The target is an SseB protein C-terminal domain-containing protein from Gammaproteobacteria.

Target sequence: MNDVQLLLSAQRAMLFNISPKFRMISIDVDRAGVLQVLVIISSEVDEEEKDLMYSFAGEIEGDYSEILSTNVEFLVNCDDINLIPRLPKIVFSLYQ

Starting nanobody, numbered sequentially: QVQLQESGGGLVAAGGSLRLSCAASGNIPSNSPMGWYRQAPGKERELVASILTSGVTYYADSVKGRFTISRDNAKNTVYLAMASLKPEDTAVYYCAAGKDGIWVTDDDRDDDEAYWGQGTQVTVSS

A model of the two together, with the target as the first chain:
């Protein structure tokens, strides 16, 4: 897969999988074939909200055989959106 | 049961360096975010640095450029390299591991939201 294919898959995978607590979602597929997902959240999420991002990751993984596994991590961070940590490909962001 | 074991603390002169280690054992998931907090006498506990299994890092402003966090996922061990130490860095340093893949970069987190080590004393003499 190329970057355009990955980003289009992510756009589809976000449908119905975004909580109001999600400030930014960024992704990367590392050299080991792991889809890395970093979710910046405004406050702690419950199991249902975590499952939204597990479903997001699973939908992308299912599109491409190059993706061998997924890793979803959540970071509670309320700093200015321009200063928070992120993976190379931002696929979703609130204004603030 | 998850156990976090810190090591590498001690007494060092200002301008010196120390390297803290935190080895995780038990049933801590290999993808758990980890980091370091510190608490000086009479002060609130504060986040120092954190690292995700993806390699994403976060540092408190007070330590940026002086401290480096790193992780050996195979050993389930995180390290905090502390350079250019100042007397203001004197504190008990605690290793922490996030539960359920969640990490909090706010200083004020509940003890129940993470696994915690017992702490290691770092003392920087002027």
């Amino acid at each position: 897969m190329n970057d355009v294919q990955l980003l289009l898959s992510a756009q589809r995978a976000m449908l119905f999988n975004i909580s109001p607590k999600f400030r930014m979602i960024s992704i990367d597929v590392d050299r080991a074939g792991v889809l890395q997902v970093l979710v910046i959240i405004s406050s702690e999420v419950d199991e249902e909200e975590k499952d939204l991002m597990y479903s997001f990751a699973g939908e992308i993984e299912g599109d491409y055989s190059e993706i061998l596994s997924t890793n979803v991590e959540f970071l509670v961070n309320c700093d200015d959106i321009n200063l928070i940590p992120r993976l190379p490909k931002i696929v979703f962001s609130l204004y603030q | 049961q998850v156990q976090l074991q810190e090591s590498g603390g001690g007494l060092v002169a200002a301008g010196g360096s120390l390297r803290l280690s935190c080895a995780a054992s038990g049933n801590i998931p290999s993808n758990s975010p980890m980091g370091w907090y510190r608490q000086a006498p009479g002060k609130e506990r504060e986040l120092v640095a954190s690292i995700l299994t993806s390699g994403v890092t976060y540092y408190a402003d007070s330590v940026k450029g002086r401290f480096t966090i790193s992780r050996d996922n195979a050993k389930n061990t995180v390290y905090l390299a502390m350079a250019s130490l100042k007397p203001e860095d004197t504190a008990v340093y605690y290793c922490a591991a996030g539960k359920d893949g969640i990490w909090v970069t706010d200083d004020d987190r509940d003890d129940d939201e993470a696994y915690w080590g017992q702490g290691t004393q770092v003392t920087v003499s002027s």

All structures and binding effects described here are computed; none is measured.

## Round 1: Val56→Tyr

The starting nanobody is our first template, the best design so far. Its Val56, in CDR2, rests against target Leu38, Pro85 and Leu87. Incorporating tyrosine is predicted to reduce affinity. The variant cannot be placed reliably, perhaps because the ring is too bulky for this hydrophobic patch.

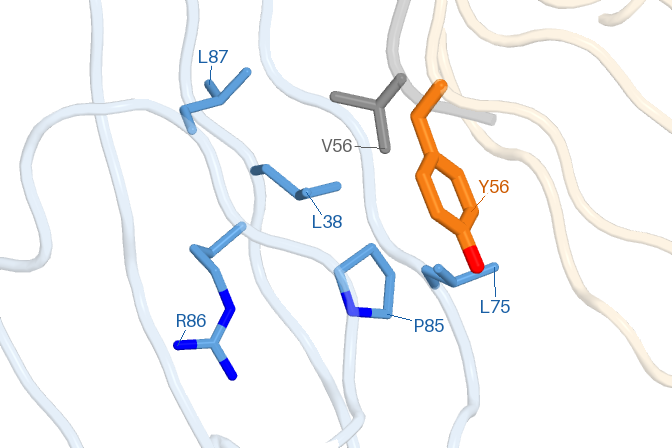
Val56→Tyr near target Leu38, Pro85 and Leu87, with the old side chain gray, the new one orange and target residues blue. Throughout, dashed lines are the polar contacts of just the one model drawn; some don't hold up in repeat predictions, and the text doesn't count them.

## Round 2: Tyr58→Asn

Binder Tyr58, in CDR2, grazes target Asn77 and Asp79. With the template as baseline, asparagine keeps predicted affinity about level. It finds no lasting contact, suggesting that the ring contributes little here. The template keeps tyrosine.

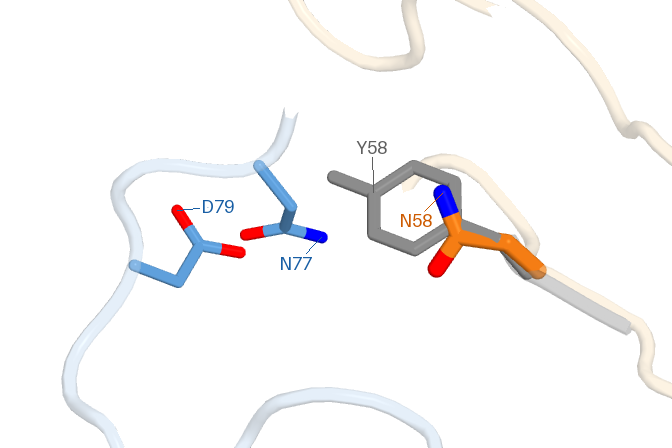
Tyr58→Asn beside target Asn77 and Asp79.

## Round 3: Leu52→His

In CDR2, Leu52 lies against target Leu38 and Glu73. The prediction for histidine is weaker binding than the template's. No dependable binding geometry emerges; a rigid, polar ring may fit poorly where leucine sits.

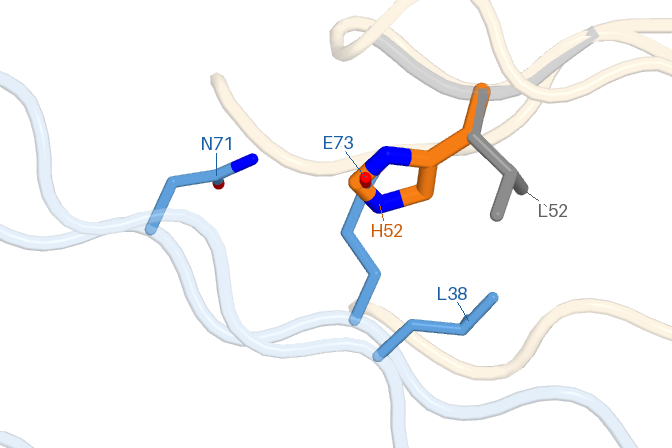
Leu52→His overlaid on the template's pose, near target Leu38 and Glu73.

## Round 4: Tyr58→Phe + Glu113→Tyr

Binder Tyr58 brushes target Asn77 and Asp79, while Glu113, in CDR3, sits near the like-charged target Glu44. The variant's predicted affinity decreases. Its placement is uncertain, and the contacts do not explain why a pair that removes a possible repulsion fares worse.

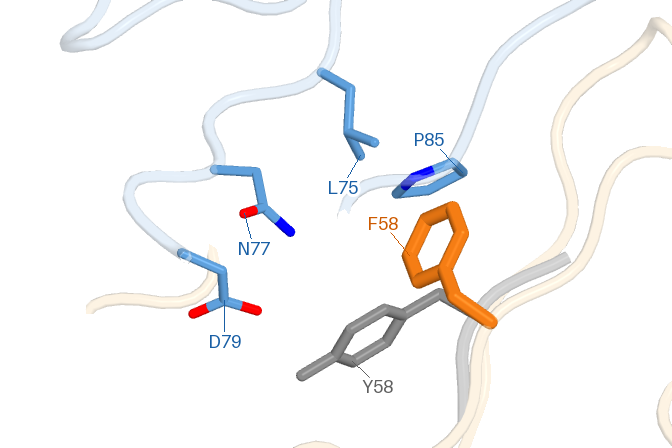
Tyr58→Phe overlaid on the template's pose, near target Asn77 and Asp79.

## Round 5: Leu52→His + Thr105→Met

Binder Leu52 touches target Leu38 and Glu73. Thr105, in CDR3, touches target Leu75 and hydrogen-bonds to Asn77 and the Val76 backbone. Applied to the template, the pair is expected to disfavor binding. No clear pose results. Methionine lacks threonine's bonding hydroxyl, but His52 alone could account for a decline.

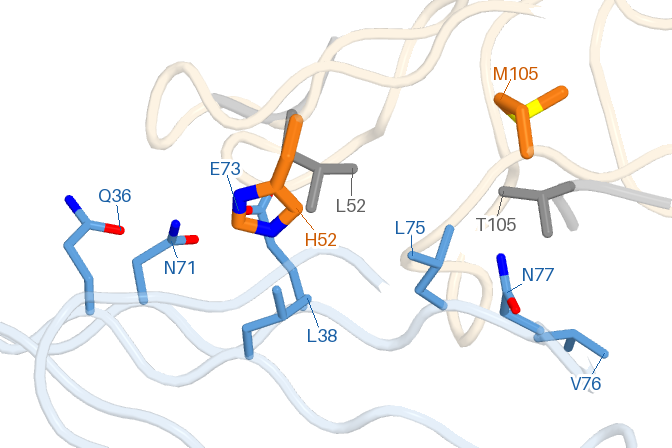
Leu52→His + Thr105→Met overlaid on the template's pose, near target Glu73, Val76 and Asn77.

## Round 6: Gly101→Met + Val104→Leu

In CDR3, Gly101 shares a backbone hydrogen bond with target Phe74, and Val104 leans on target Val76. Incorporating both substitutions is predicted to reduce affinity. The complex is poorly defined. Either larger side chain might crowd the target strand.

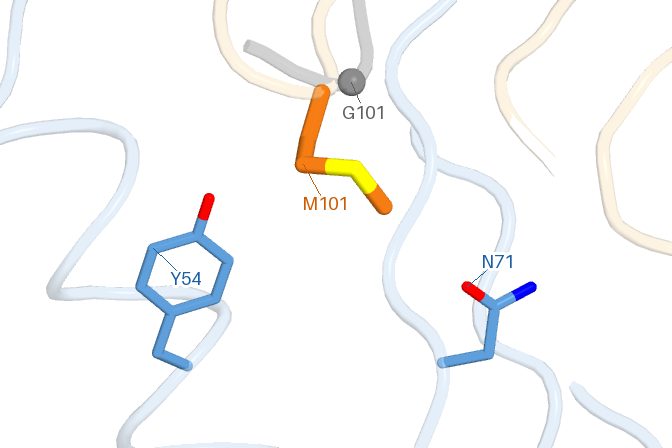
Gly101→Met overlaid on the template's pose, near target Tyr54 and Asn71.

## Round 7: Ile102→Thr

Ile102, in CDR3, sits against target Lys50 and Phe74. Threonine keeps computed affinity near the template's baseline and is not adopted. It touches only Phe74, so the packing against Lys50 appears dispensable.

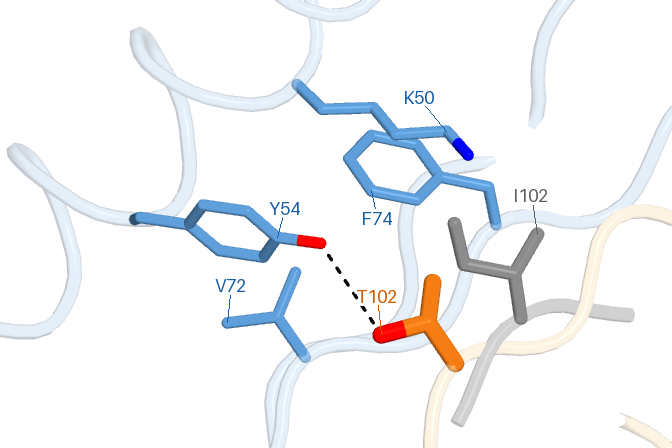
Ile102→Thr near target Lys50 and Phe74, with the template overlaid on the variant's pose.

## Round 8: Gly101→Asn

Binder Gly101 offers only its backbone bond to target Phe74. The prediction for asparagine is greatly improved binding, and this variant becomes the template. Asn101 keeps that bond, packs against Phe74, and hydrogen-bonds to the target's Lys50, Tyr54 and Val72 backbone. Its amide can both donate and accept hydrogen bonds, which probably lets it bridge the target's helix and strand.

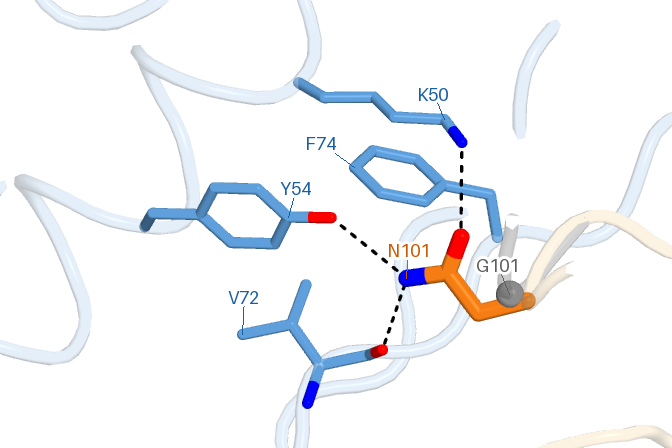
Gly101→Asn among target Lys50, Tyr54, Val72 and Phe74.

## Round 9: Ile102→Thr

Now beside Asn101, binder Ile102 still contacts target Lys50 and Phe74. The threonine variant's predicted affinity increases, and it becomes the template. Thr102 stays against Phe74 and this time hydrogen-bonds to Lys50. Asn101 may hold the lysine within reach, which would explain why the same substitution is neutral in round 7.

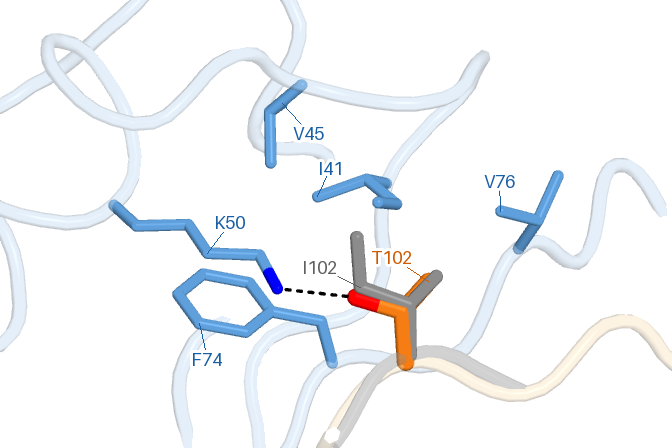
Ile102→Thr with target Ile41, Lys50 and Phe74.

## Round 10: Trp103→Leu

Trp103, in CDR3, covers target Leu75 and pairs its backbone with target Phe74 and Val76. Applied to the template, leucine strongly disfavors modelled binding. The backbone bonds survive, but the Leu75 packing goes and the nanobody shifts. Binder Ser54 and Asn101 lose hydrogen bonds to target Glu73 and Lys50 respectively, and binder Val56 leaves target Leu38. The broad indole probably steadies the whole interface.

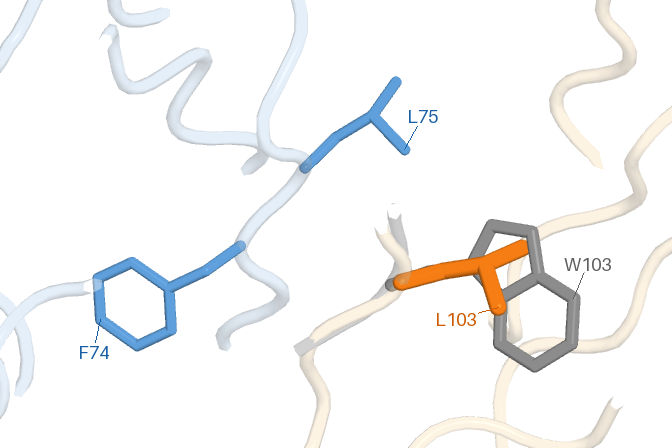
Trp103→Leu beside target Phe74 and Leu75.

## Round 11: Tyr58→Asp

Binder Tyr58 only skims target Asn77 and Asp79. Incorporating aspartate is expected to reduce affinity. Asp58 meets target Pro85 and binder Leu52 regains target Leu38, but binder Thr105 loses its hydrogen bonds to target Val76 and Asn77. Since neutral asparagine is tolerated in round 2, repulsion from Asp79 is a plausible cause.

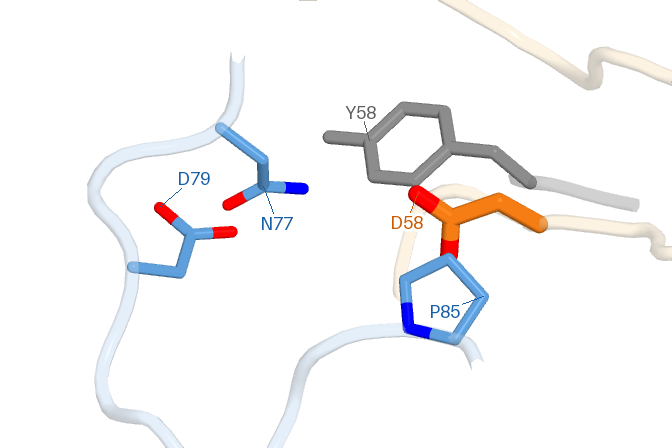
Tyr58→Asp with target Asn77, Asp79 and Pro85.

## Round 12: Leu52→Arg

In this template, Leu52 rests on target Glu73 alone. Against that baseline, arginine sharply lowers predicted affinity. No trustworthy pose is found despite the complementary charge, possibly because the long side chain lacks room.

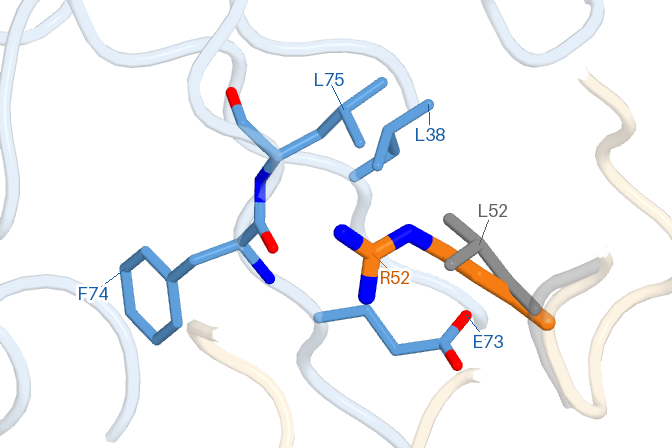
Leu52→Arg overlaid on the template's pose, near target Leu38, Glu73 and Leu75.

## Round 13: Leu52→Asp + Thr57→Ile

Binder Leu52 contacts target Glu73, while Thr57, also in CDR2, just reaches target Pro85. The prediction is much weaker binding than the template's. The arrangement is unresolved. Asp52 may repel Glu73, though its effect cannot be separated from that of Ile57.

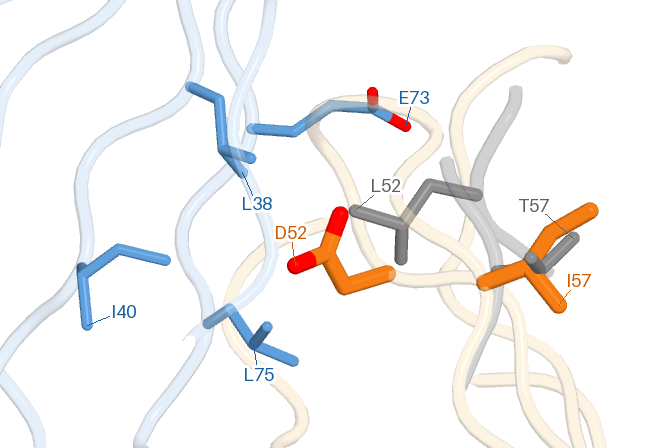
Leu52→Asp + Thr57→Ile overlaid on the template's pose, near target Leu38 and Glu73.

## Round 14: Thr105→Pro

Binder Thr105 touches target Leu75 and hydrogen-bonds to Val76 and Asn77. The proline variant's computed affinity falls steeply. Pro105 holds no stable contact, probably because it lacks both a backbone NH and a hydroxyl. The nanobody moves, gaining a salt bridge from its Lys64 to target Asp79 but losing one from its Asp100 to target Lys50, along with CDR2 packing against target Gln36 and Leu87.

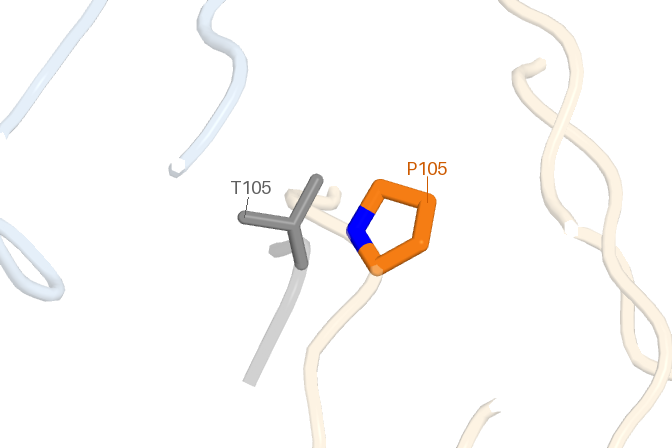
Thr105→Pro, with the template overlaid on the variant's pose.

## Round 15: Ser54→Tyr

Ser54, in CDR2, touches target Gln36 and hydrogen-bonds to target Glu73 through both backbone and side chain. Applied to the template, tyrosine is predicted to disfavor binding heavily. It bonds to target Asp28 and contacts Asp30, Gln36 and Leu87, but gives up Glu73. The extra contacts apparently cannot replace a small, well-placed hydroxyl.

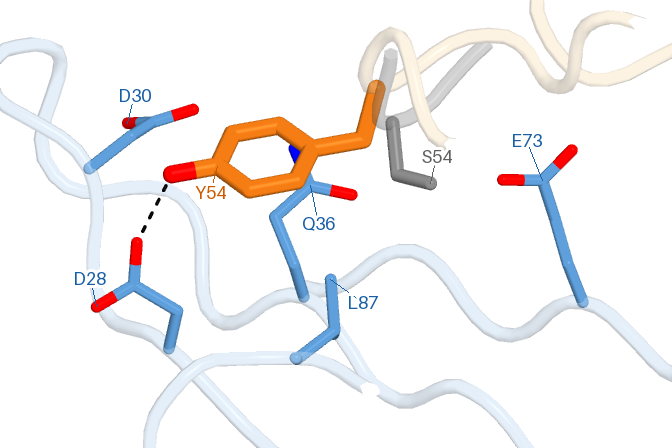
Binder Ser54→Tyr among target Asp28, Asp30, Gln36, Glu73 and Leu87.

## Round 16: Thr102→Asp

Binder Thr102 bonds to target Lys50 and lies against Phe74. Incorporating aspartate is expected to reduce affinity greatly, and the binding mode becomes uncertain. Although Lys50 could attract it, a carboxylate probably suits the hydrophobic surface at Phe74 less well than threonine or isoleucine does.

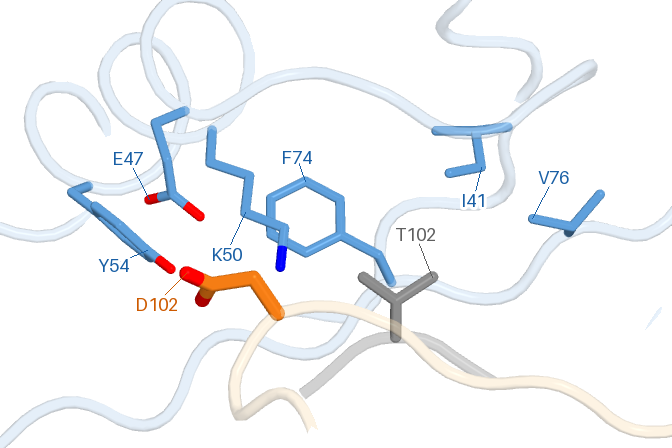
Thr102→Asp overlaid on the template's pose, near target Glu47, Lys50 and Phe74.

## Round 17: Leu52→Ile + Thr102→Val

Binder Leu52 meets target Glu73, and binder Thr102 engages target Lys50 and Phe74. With the template as baseline, the pair sharply lowers modelled affinity. Ile52 still touches Glu73, but Val102 makes only glancing contacts. Binder Trp103 gains target Pro85, while binder Val104 and Thr105 release target Val76. Losing the hydroxyl at 102 may loosen CDR3, though neither substitution is tested alone.

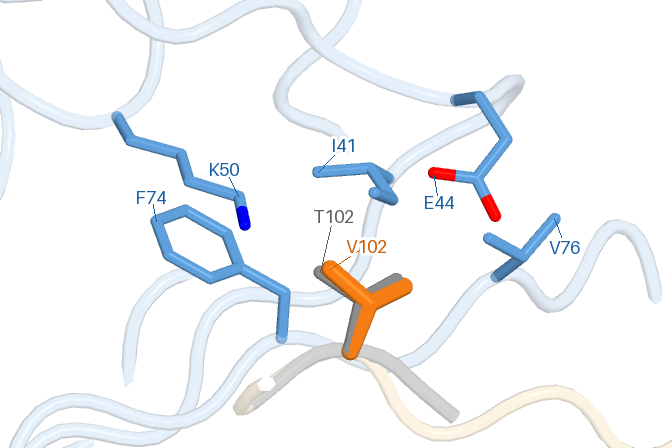
Thr102→Val with target Lys50, Phe74 and Val76.

## Round 18: Thr53→Val + Val104→Ser

Thr53, in CDR2, hydrogen-bonds to target Asn71 and Glu73, and binder Val104 rests on target Val76. The prediction is improved binding, so both substitutions join the template. Val53 keeps only the backbone bond to Glu73, and Ser104 still touches Val76. These contacts do not explain the gain, and neither substitution can be credited alone.

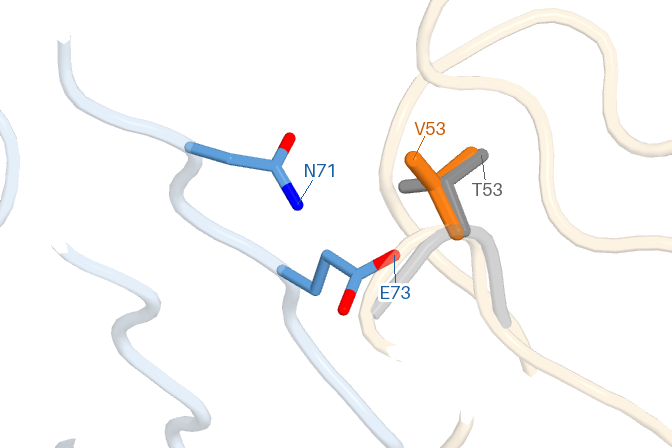
Thr53→Val beside target Asn71 and Glu73.

## Round 19: Asn101→Ser

Binder Asn101 links target Lys50, Tyr54, Val72 and Phe74. The serine variant's predicted affinity drops greatly. Ser101 keeps the bonds to the Val72 and Phe74 backbones but loses Lys50, Tyr54 and the Phe74 packing. It is probably too short to span strand and helix.

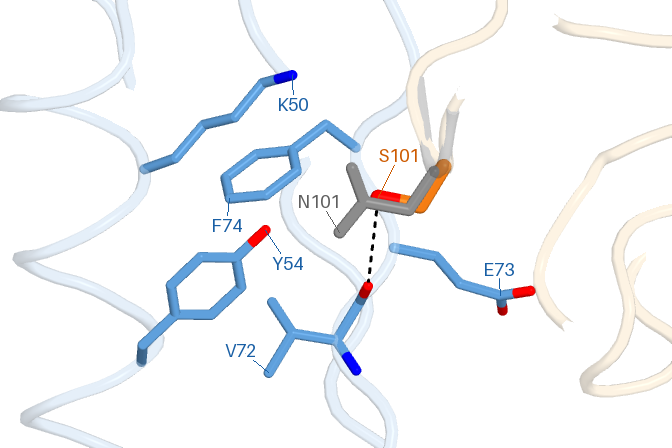
Asn101→Ser among target Lys50, Tyr54, Val72 and Phe74.

## What the predictions favor

The best design is that of round 18, carrying Thr53→Val + Gly101→Asn + Ile102→Thr + Val104→Ser. Its interface is confidently modelled, and its predicted binding is far better than the starting nanobody's.

Final sequence: QVQLQESGGGLVAAGGSLRLSCAASGNIPSNSPMGWYRQAPGKERELVASILVSGVTYYADSVKGRFTISRDNAKNTVYLAMASLKPEDTAVYYCAAGKDNTWSTDDDRDDDEAYWGQGTQVTVSS

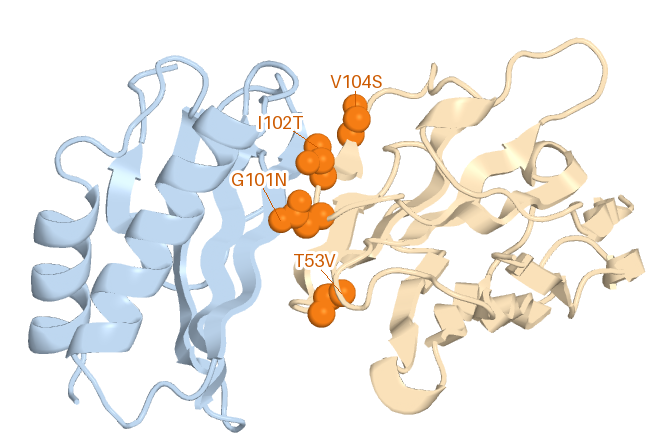
The whole final complex, with the target pale blue, the binder pale orange and the substituted side chains as orange spheres.

The predictions favor a CDR3 whose backbone pairs with the target strand at Phe74 and Val76 while its side chains reach the nearby helix. On the binder, that means an amide at 101 for target Lys50 and Tyr54, a small neutral hydroxyl beside it at 102, a broad aromatic at 103 over target Leu75, and threonine at 105 for target Val76 and Asn77. In CDR2, they favor leucine at 52 and serine at 54 around target Glu73, with a compact hydrophobic residue at 56. Binder Val53 and Ser104 are supported only as a pair.

The predictions argue against charged or polar replacements at binder position 52, bulky rings at 54 or 56, and negative charge at 58 or 102. They also disfavor shortening Asn101 or Trp103, and interrupting the backbone pairing with proline at 105.